Scientist: The target is a DUF7848 domain-containing protein from Streptomyces, possibly just one domain: MMAITKIWRFADWVLKLETSNSRPMYEMECVSCDATSGVAEEPTGPQDWALKHAGRTQHTLFRALHTCFFHAVPKTVRE

The starting nanobody, numbered sequentially along its chain, is: DVQLQASGGGSVQAGGSLRLSCVASQNISEFLLLGWYRQVPGSQRERVALILNEFIEYAGSVEGRFTISRDNAKNSIYLQMNNLKPEDSAVYYCRASDEVNYWGQGTQVTVSS

Computed backbone of the complex, before any changes:
Amino acid sequence: MMAITKIWRFADWVLKLETSNSRPMYEMECVSCDATSGVAEEPTGPQDWALKHAGRTQHTLFRALHTCFFHAVPKTVRE
Amino acid sequence: DVQLQASGGGSVQAGGSLRLSCVASQNISEFLLLGWYRQVPGSQRERVALILNEFIEYAGSVEGRFTISRDNAKNSIYLQMNNLKPEDSAVYYCRASDEVNYWGQGTQVTVSS
């Protein structure tokens, strides 16, 4: 029986967003210190935190972390 | 507010194992992120192992050696650390987050060669 270690060479692949076990997550990190906004399912909370942090500390540069997951799956061809 | 109590640190020789525990004062099933971080004096805290919803991620330097887990019934997060190396020496902090950050007080891990 042939090994399927090279199947990717003969098939197209698509990325499908994982939605069953995870939702997109958002966080803001200050690059000047180790403060973070906390993790949210929407970007607005982390963004509001970053603006308040800038007002309190005058730290103005932030790393935005957006986390989601994908599965790479072979394309399904109908007929 | 949520209180996190970290424990299980100590001194071991290289190649040894430790198991860190972090007990939360309330239900951990609702947090988006549970994790362990570590910090060496003079450096920023670095990620070690995270549970992001139902997915687990490890820093490359610990993958295959460390295992993060959770027990919702005990409101606890664990880090099993195997094959410890001197460069794993640090204060380890647990984290739980859902729009607010909660951090444990830290537990010292010291690995001698």
């Amino acid at each position: 029986m042939m090994a399927i270690t090279k199947i990717w060479r003969f098939a197209d692949w698509v990325l499908k967003l994982e939605t069953s076990n995870s939702r997109p997550m958002y966080e803001m990190e200050c690059v000047s210190c180790d403060a973070t906004s906390g993790v949210a399912e929407e970007p607005t909370g982390p963004q509001d935190w970053a603006l308040k942090h800038a007002g309190r500390t005058q730290h103005t540069l932030f790393r935005a972390l957006h986390t989601c997951f994908f599965h790479a799956v072979p394309k399904t061809v109908r007929e | 507010d949520v209180q996190l109590q970290a424990s299980g640190g100590g001194s071991v020789q290289a190649g040894g194992s430790l198991r860190l525990s972090c007990v939360a004062s309330q239900n951990i099933s609702e947090f988006l992120l549970l994790g362990w971080y570590r910090q060496v004096p003079g450096s920023q805290r670095e990620r070690v192992a995270l549970i992001l919803n139902e997915f687990i991620e490890y820093a490359g330097s610990v993958e295959g050696r460390f295992t993060i887990s959770r027990d919702n019934a005990k409101n606890s997060i664990y880090l099993q650390m195997n094959n410890l190396k001197p460069e794993d020496s640090a204060v380890y902090y647990c984290r739980a987050s859902d729009e607010v950050n909660y951090w444990g007080q830290g537990t010292q891990v010291t690995v001698s060669s």

Colleague: All the structures and binding effects here come from computer prediction, not laboratory measurement.

Scientist: What does p.Asn53Tyr/p.Phe55His/p.Asn101Asp do to the nanobody?

Colleague: Predicted affinity increases, making this the parent sequence. In CDR2, Tyr53 trades a hydrogen bond to target Ser22 for one to Glu41 and adds packing against Arg23. His55 touches fewer target residues than phenylalanine but hydrogen-bonds to Glu18. In CDR3, Asp101 keeps one bond to target Thr36 and meets Gly38. Polar rings may suit these glutamates, though no substitution can be credited alone.

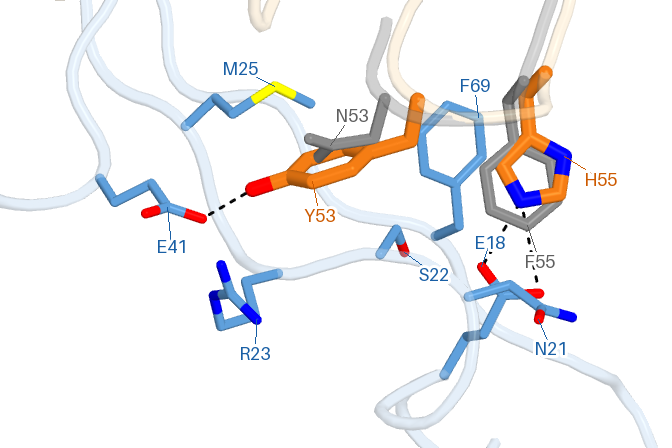
p.Asn53Tyr/p.Phe55His near target Glu18, Ser22 and Glu41, with old side chains gray, new ones orange and target residues blue. In every panel, a dashed line is a polar contact in that particular model; the text follows the consensus of the predictions, so the two can differ.

Scientist: And p.Tyr53Arg?

Colleague: Predicted binding is about the same, so tyrosine stays. Arginine forms a salt bridge with target Glu41 and bonds to the Arg23 backbone, but gives up packing on Ser22, while binder Glu54 leaves target Asn21. These changes may cancel.

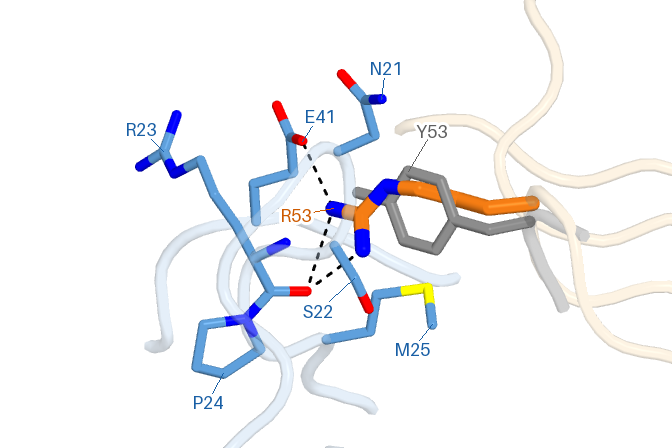
p.Tyr53Arg beside target Arg23, Met25 and Glu41.

Scientist: What about p.Glu57Ile, also in CDR2?

Colleague: The calculation favors it, and it joins the parent sequence. Glutamate only grazes target Phe69, whereas isoleucine packs against it, plausibly because a hydrocarbon suits an aromatic face better than a charge does. Framework Arg45 also gains a hydrogen bond to the target's Asp34 backbone.

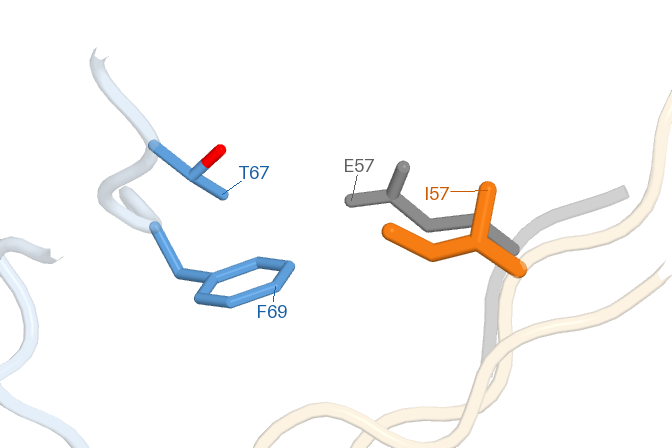
p.Glu57Ile beside target Thr67 and Phe69.

Scientist: How does p.Leu52Tyr/p.Tyr53Trp fare?

Colleague: Predicted binding is weaker. Tyr52 keeps leucine's contacts with target Met25 and Phe69 and adds Thr67, but Trp53 merely packs against Glu41 where tyrosine made a hydrogen bond. Binder Arg45 loses its bond too. The bulkier pair may fit less well.

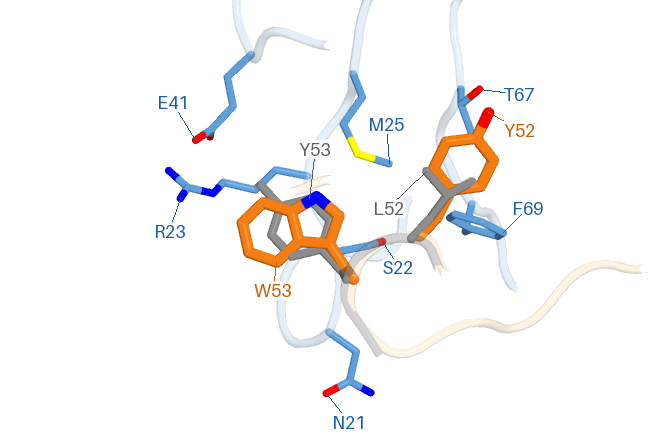
p.Leu52Tyr/p.Tyr53Trp near target Met25, Glu41, Thr67 and Phe69.

Scientist: What happens with p.Tyr53Gln/p.Asp98Ser?

Colleague: Predicted affinity hardly moves, and the parent sequence stands. Gln53 exchanges the bond to target Glu41 for one to the Arg23 backbone. In CDR3, Ser98 only brushes target Val39, as aspartate does. Losing a salt bridge between binder Arg47 and target Glu29 has no evident net cost.

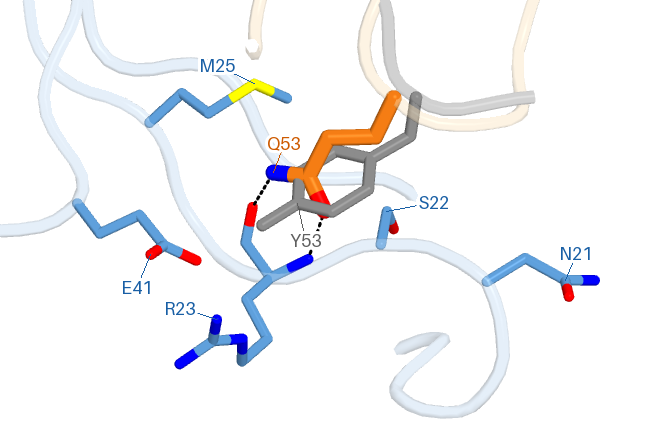
p.Tyr53Gln near target Ser22, Arg23 and Met25.

Scientist: And p.Tyr53Arg/p.Ile57Met/p.Arg95Thr?

Colleague: That is a large predicted loss, with no reliable binding arrangement. Arg53 is tolerated alone, so suspicion falls on the others. Threonine cannot reproduce the salt bridge from CDR3's Arg95 to target Glu27, and methionine might alter the packing on target Phe69.

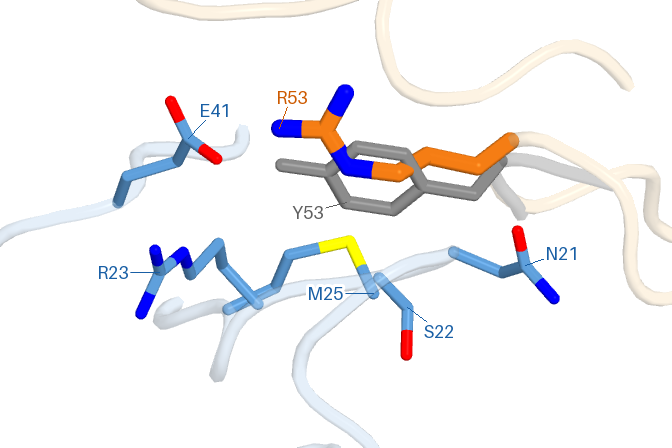
p.Tyr53Arg overlaid on the parent's pose, near target Arg23 and Glu41.

Scientist: What does p.Glu30Ile/p.Asp98Arg give?

Colleague: Stronger predicted binding, and both substitutions carry forward. Arg98 forms a salt bridge with target Glu41, which aspartate cannot. Position 30, in CDR1, has no stable target contact before or after. Removing two negative charges may help against an acidic surface, although binder Asp101 now sits near the like-charged target Glu27.

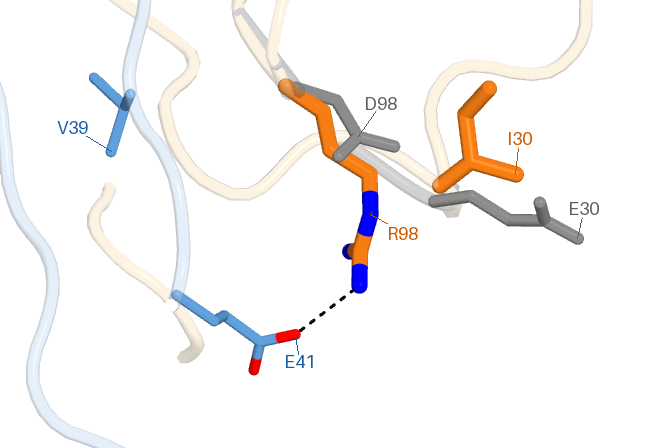
p.Glu30Ile/p.Asp98Arg, with target Val39 and Glu41.

Scientist: Then what about p.Arg98Lys?

Colleague: It is predicted to be harmless, with no gain, so arginine remains. Lysine loses the bridge to target Glu41 and just skims Val39. That suggests positive charge in the vicinity may matter more than the particular bridge.

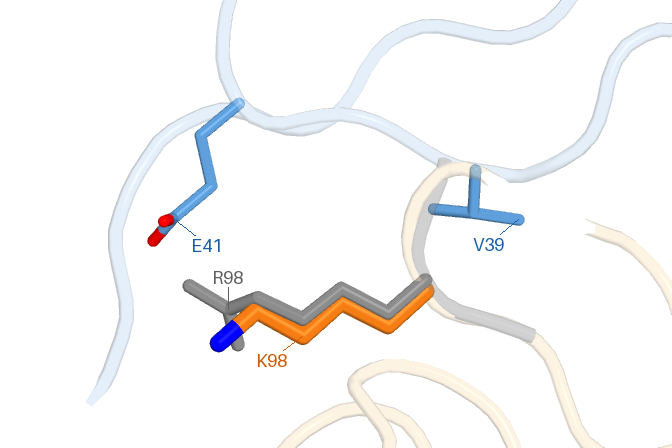
p.Arg98Lys near target Val39 and Glu41.

Scientist: And p.Val100Asp, further along CDR3?

Colleague: The calculation is indifferent, and valine stays. It scarcely reaches target Gly38, and aspartate makes no lasting contact, so the position seems peripheral. Binder Asp101 is no longer close to target Glu27, without net benefit.

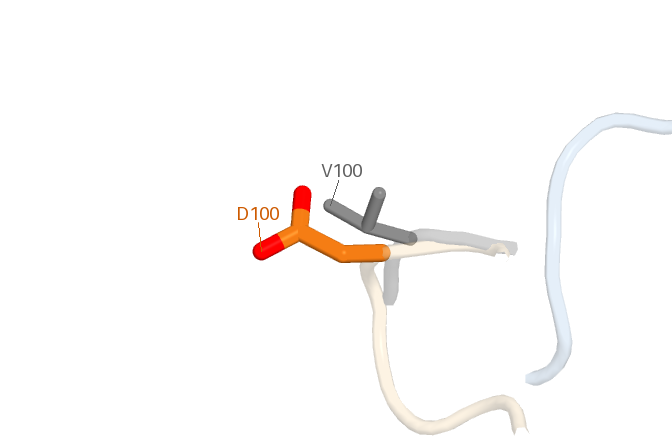
p.Val100Asp, with no target residue close enough to draw.

Scientist: How about p.Leu52His/p.Glu99Ser?

Colleague: Predicted affinity decreases sharply. His52 still touches target Met25 and Phe69, but is more polar than leucine against these greasy side chains. In CDR3, Ser99 keeps the backbone hydrogen bond with target Val39 yet loses glutamate's packing on Ala40. Either substitution could be responsible.

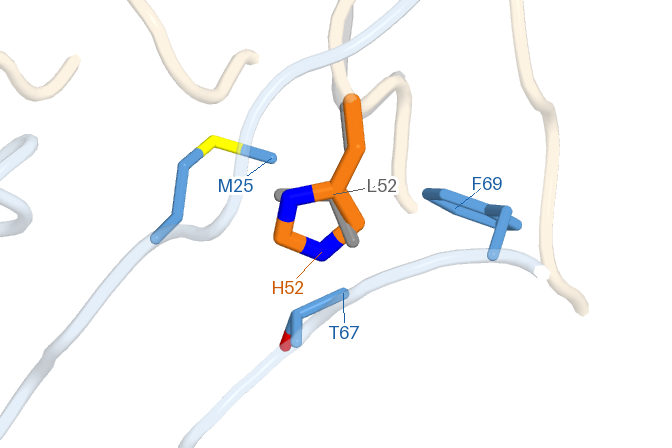
p.Leu52His beside target Met25 and Phe69.

Scientist: What comes of p.His55Ser/p.Asp101Asn?

Colleague: The calculation strongly disfavors it. Ser55 still touches target Phe69 but loses both bonding and packing with Glu18. Asn101 regains its bond to the target's Thr36 backbone and removes the like-charge pairing with Glu27. Since that looks benign, losing histidine is the likelier cause, though it isn't isolated.

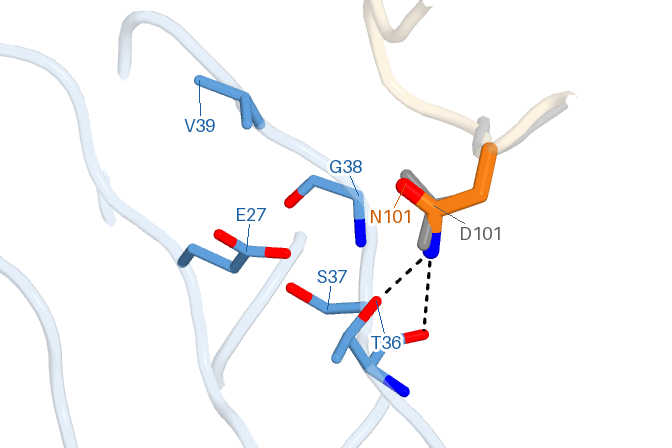
p.Asp101Asn near target Glu27 and Thr36.

Scientist: And p.Leu52Gly alone?

Colleague: Predicted binding is far weaker, and the nanobody finds no convincing placement. Glycine removes the side chain covering target Met25 and Phe69, probably leaving a hydrophobic gap and a floppier CDR2.

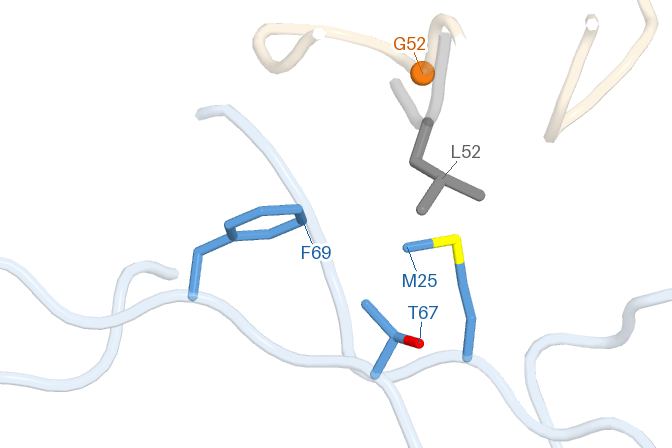
p.Leu52Gly overlaid on the parent's pose, near target Met25 and Phe69.

Scientist: What of p.Leu33Tyr/p.Ser97Asn/p.Glu99Thr?

Colleague: It is predicted to be very harmful, leaving no trustworthy complex to inspect. In the parent sequence, all three positions meet target Val39: CDR1's Leu33 packs on it, while Ser97 and Glu99 bond to its backbone. Larger or branched replacements may crowd that spot.

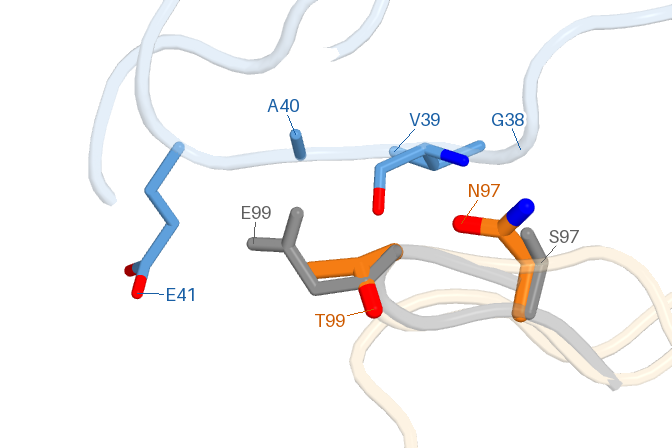
p.Ser97Asn/p.Glu99Thr overlaid on the parent's pose, near target Val39 and Ala40.

Scientist: How does p.Tyr53Asn/p.His55Phe/p.Arg98Asn compare?

Colleague: It brings a large predicted loss. Asn53 and Asn98 both lose their links to target Glu41. Phe55 packs more widely, adding target Asn21 and Ser22, but cannot hydrogen-bond to Glu18. Earlier variants tolerate losing one link to Glu41, so dropping all three polar interactions together may be the problem.

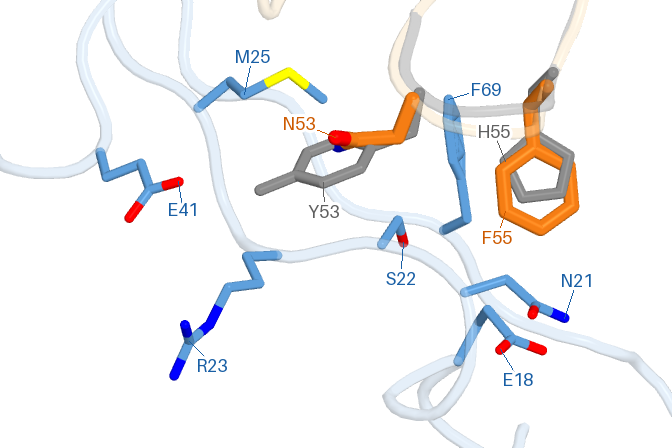
p.Tyr53Asn/p.His55Phe near target Glu18, Ser22 and Glu41.

Scientist: And p.Arg95Tyr?

Colleague: Predicted affinity decreases steeply, with no dependable binding mode. Arginine pairs with target Glu27 and hydrogen-bonds to Thr36, and a rigid, neutral ring presumably cannot do both. This single substitution suggests that losing Arg95 also hurts the earlier threonine variant.

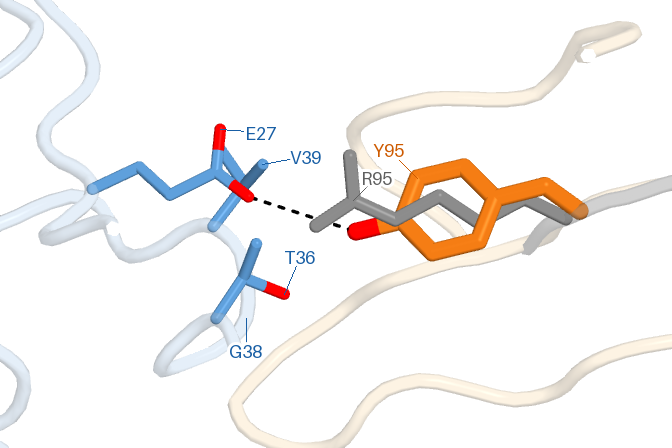
p.Arg95Tyr near target Glu27 and Thr36.

Scientist: What does p.Glu99Ile do?

Colleague: It is heavily disfavored by the calculation, and the complex becomes uncertain. Glutamate packs on target Ala40, but its hydrogen bond with Val39 uses the backbone, which isoleucine also has. Branching near the backbone might disturb the loop, though the contacts don't establish why.

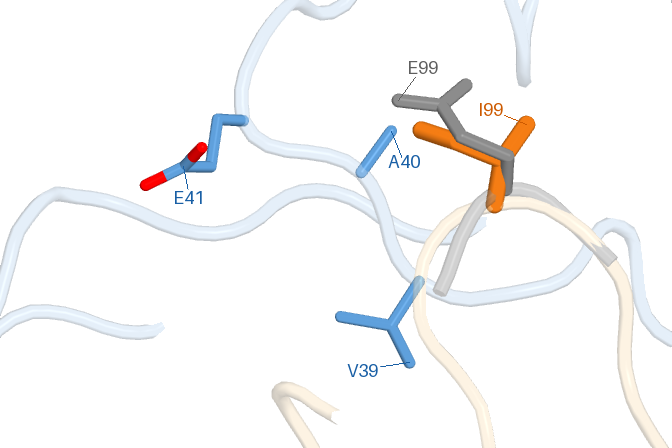
p.Glu99Ile overlaid on the parent's pose, near target Val39 and Ala40.

Scientist: And p.Ile57Leu?

Colleague: Predicted binding is essentially unchanged, so isoleucine is retained. Both pack against target Phe69, suggesting that hydrophobic character matters more here than exact shape.

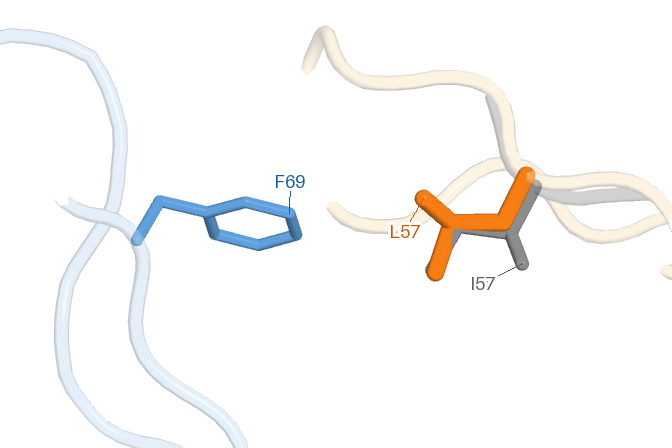
p.Ile57Leu beside target Phe69.

Scientist: What about p.Leu32Gln/p.Tyr53Phe?

Colleague: Predicted binding is much weaker. In CDR1, Gln32 gains a hydrogen bond to target Glu41 but abandons leucine's packing on Met25, Val39 and Ala40. Phe53 lacks the hydroxyl that bonds to Glu41. Binder Arg98 also loses its salt bridge, and Glu99 its contact with target Ala40. Position 53 tolerates other changes, so Leu32 is the more probable loss, though that is an inference.

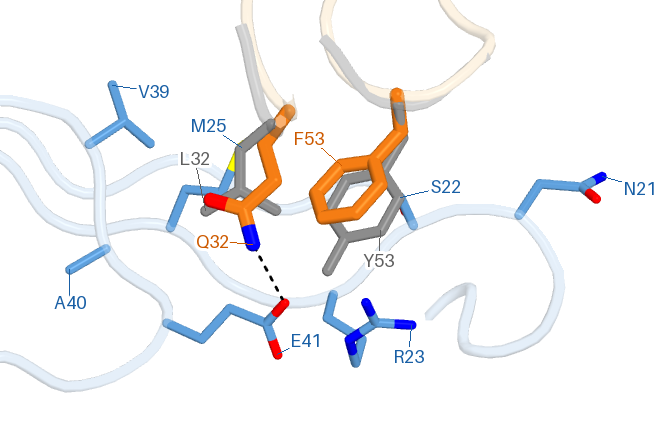
p.Leu32Gln/p.Tyr53Phe near target Met25, Val39, Ala40 and Glu41.

Scientist: Which design is best overall?

Colleague: The one carrying p.Glu30Ile/p.Asn53Tyr/p.Phe55His/p.Glu57Ile/p.Asp98Arg/p.Asn101Asp. Its predicted binding is far stronger than the starting nanobody's, with moderate confidence in the interface: DVQLQASGGGSVQAGGSLRLSCVASQNISIFLLLGWYRQVPGSQRERVALILYEHIIYAGSVEGRFTISRDNAKNSIYLQMNNLKPEDSAVYYCRASREVDYWGQGTQVTVSS

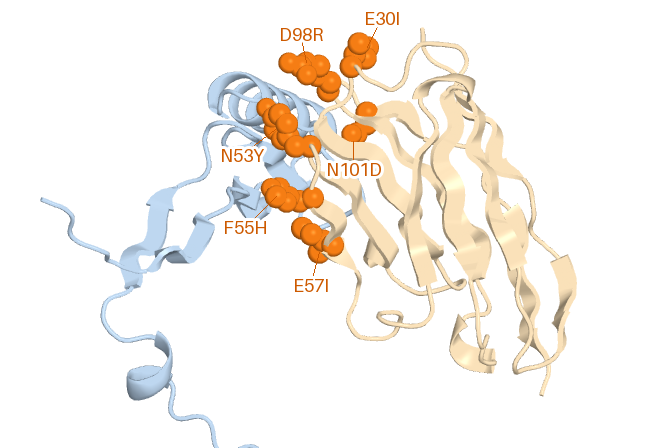
The final complex, with the target pale blue, the binder pale orange and side chains differing from the start as orange spheres.

Scientist: So what does this target want from a binder?

Colleague: The predictions favor aliphatic side chains over target Met25, Val39 and Phe69, supplied by binder Leu32, Leu33, Leu52 and isoleucine or leucine at 57. They also favor partners for the target's glutamates: Arg95 for Glu27, His55 for Glu18, and Tyr53 with a positive residue at 98 near Glu41. Binder Ser97 and Glu99 hold the target's Val39 backbone and are best kept, while positions 53 and 100 allow some variation.

The clearest things to avoid, each predicted to be very harmful alone, are glycine at 52, tyrosine at 95 and isoleucine at 99. Combined variants also caution against polar residues at 32 or 52, bulkier rings at 52 and 53 together, and stripping several glutamate partners at once.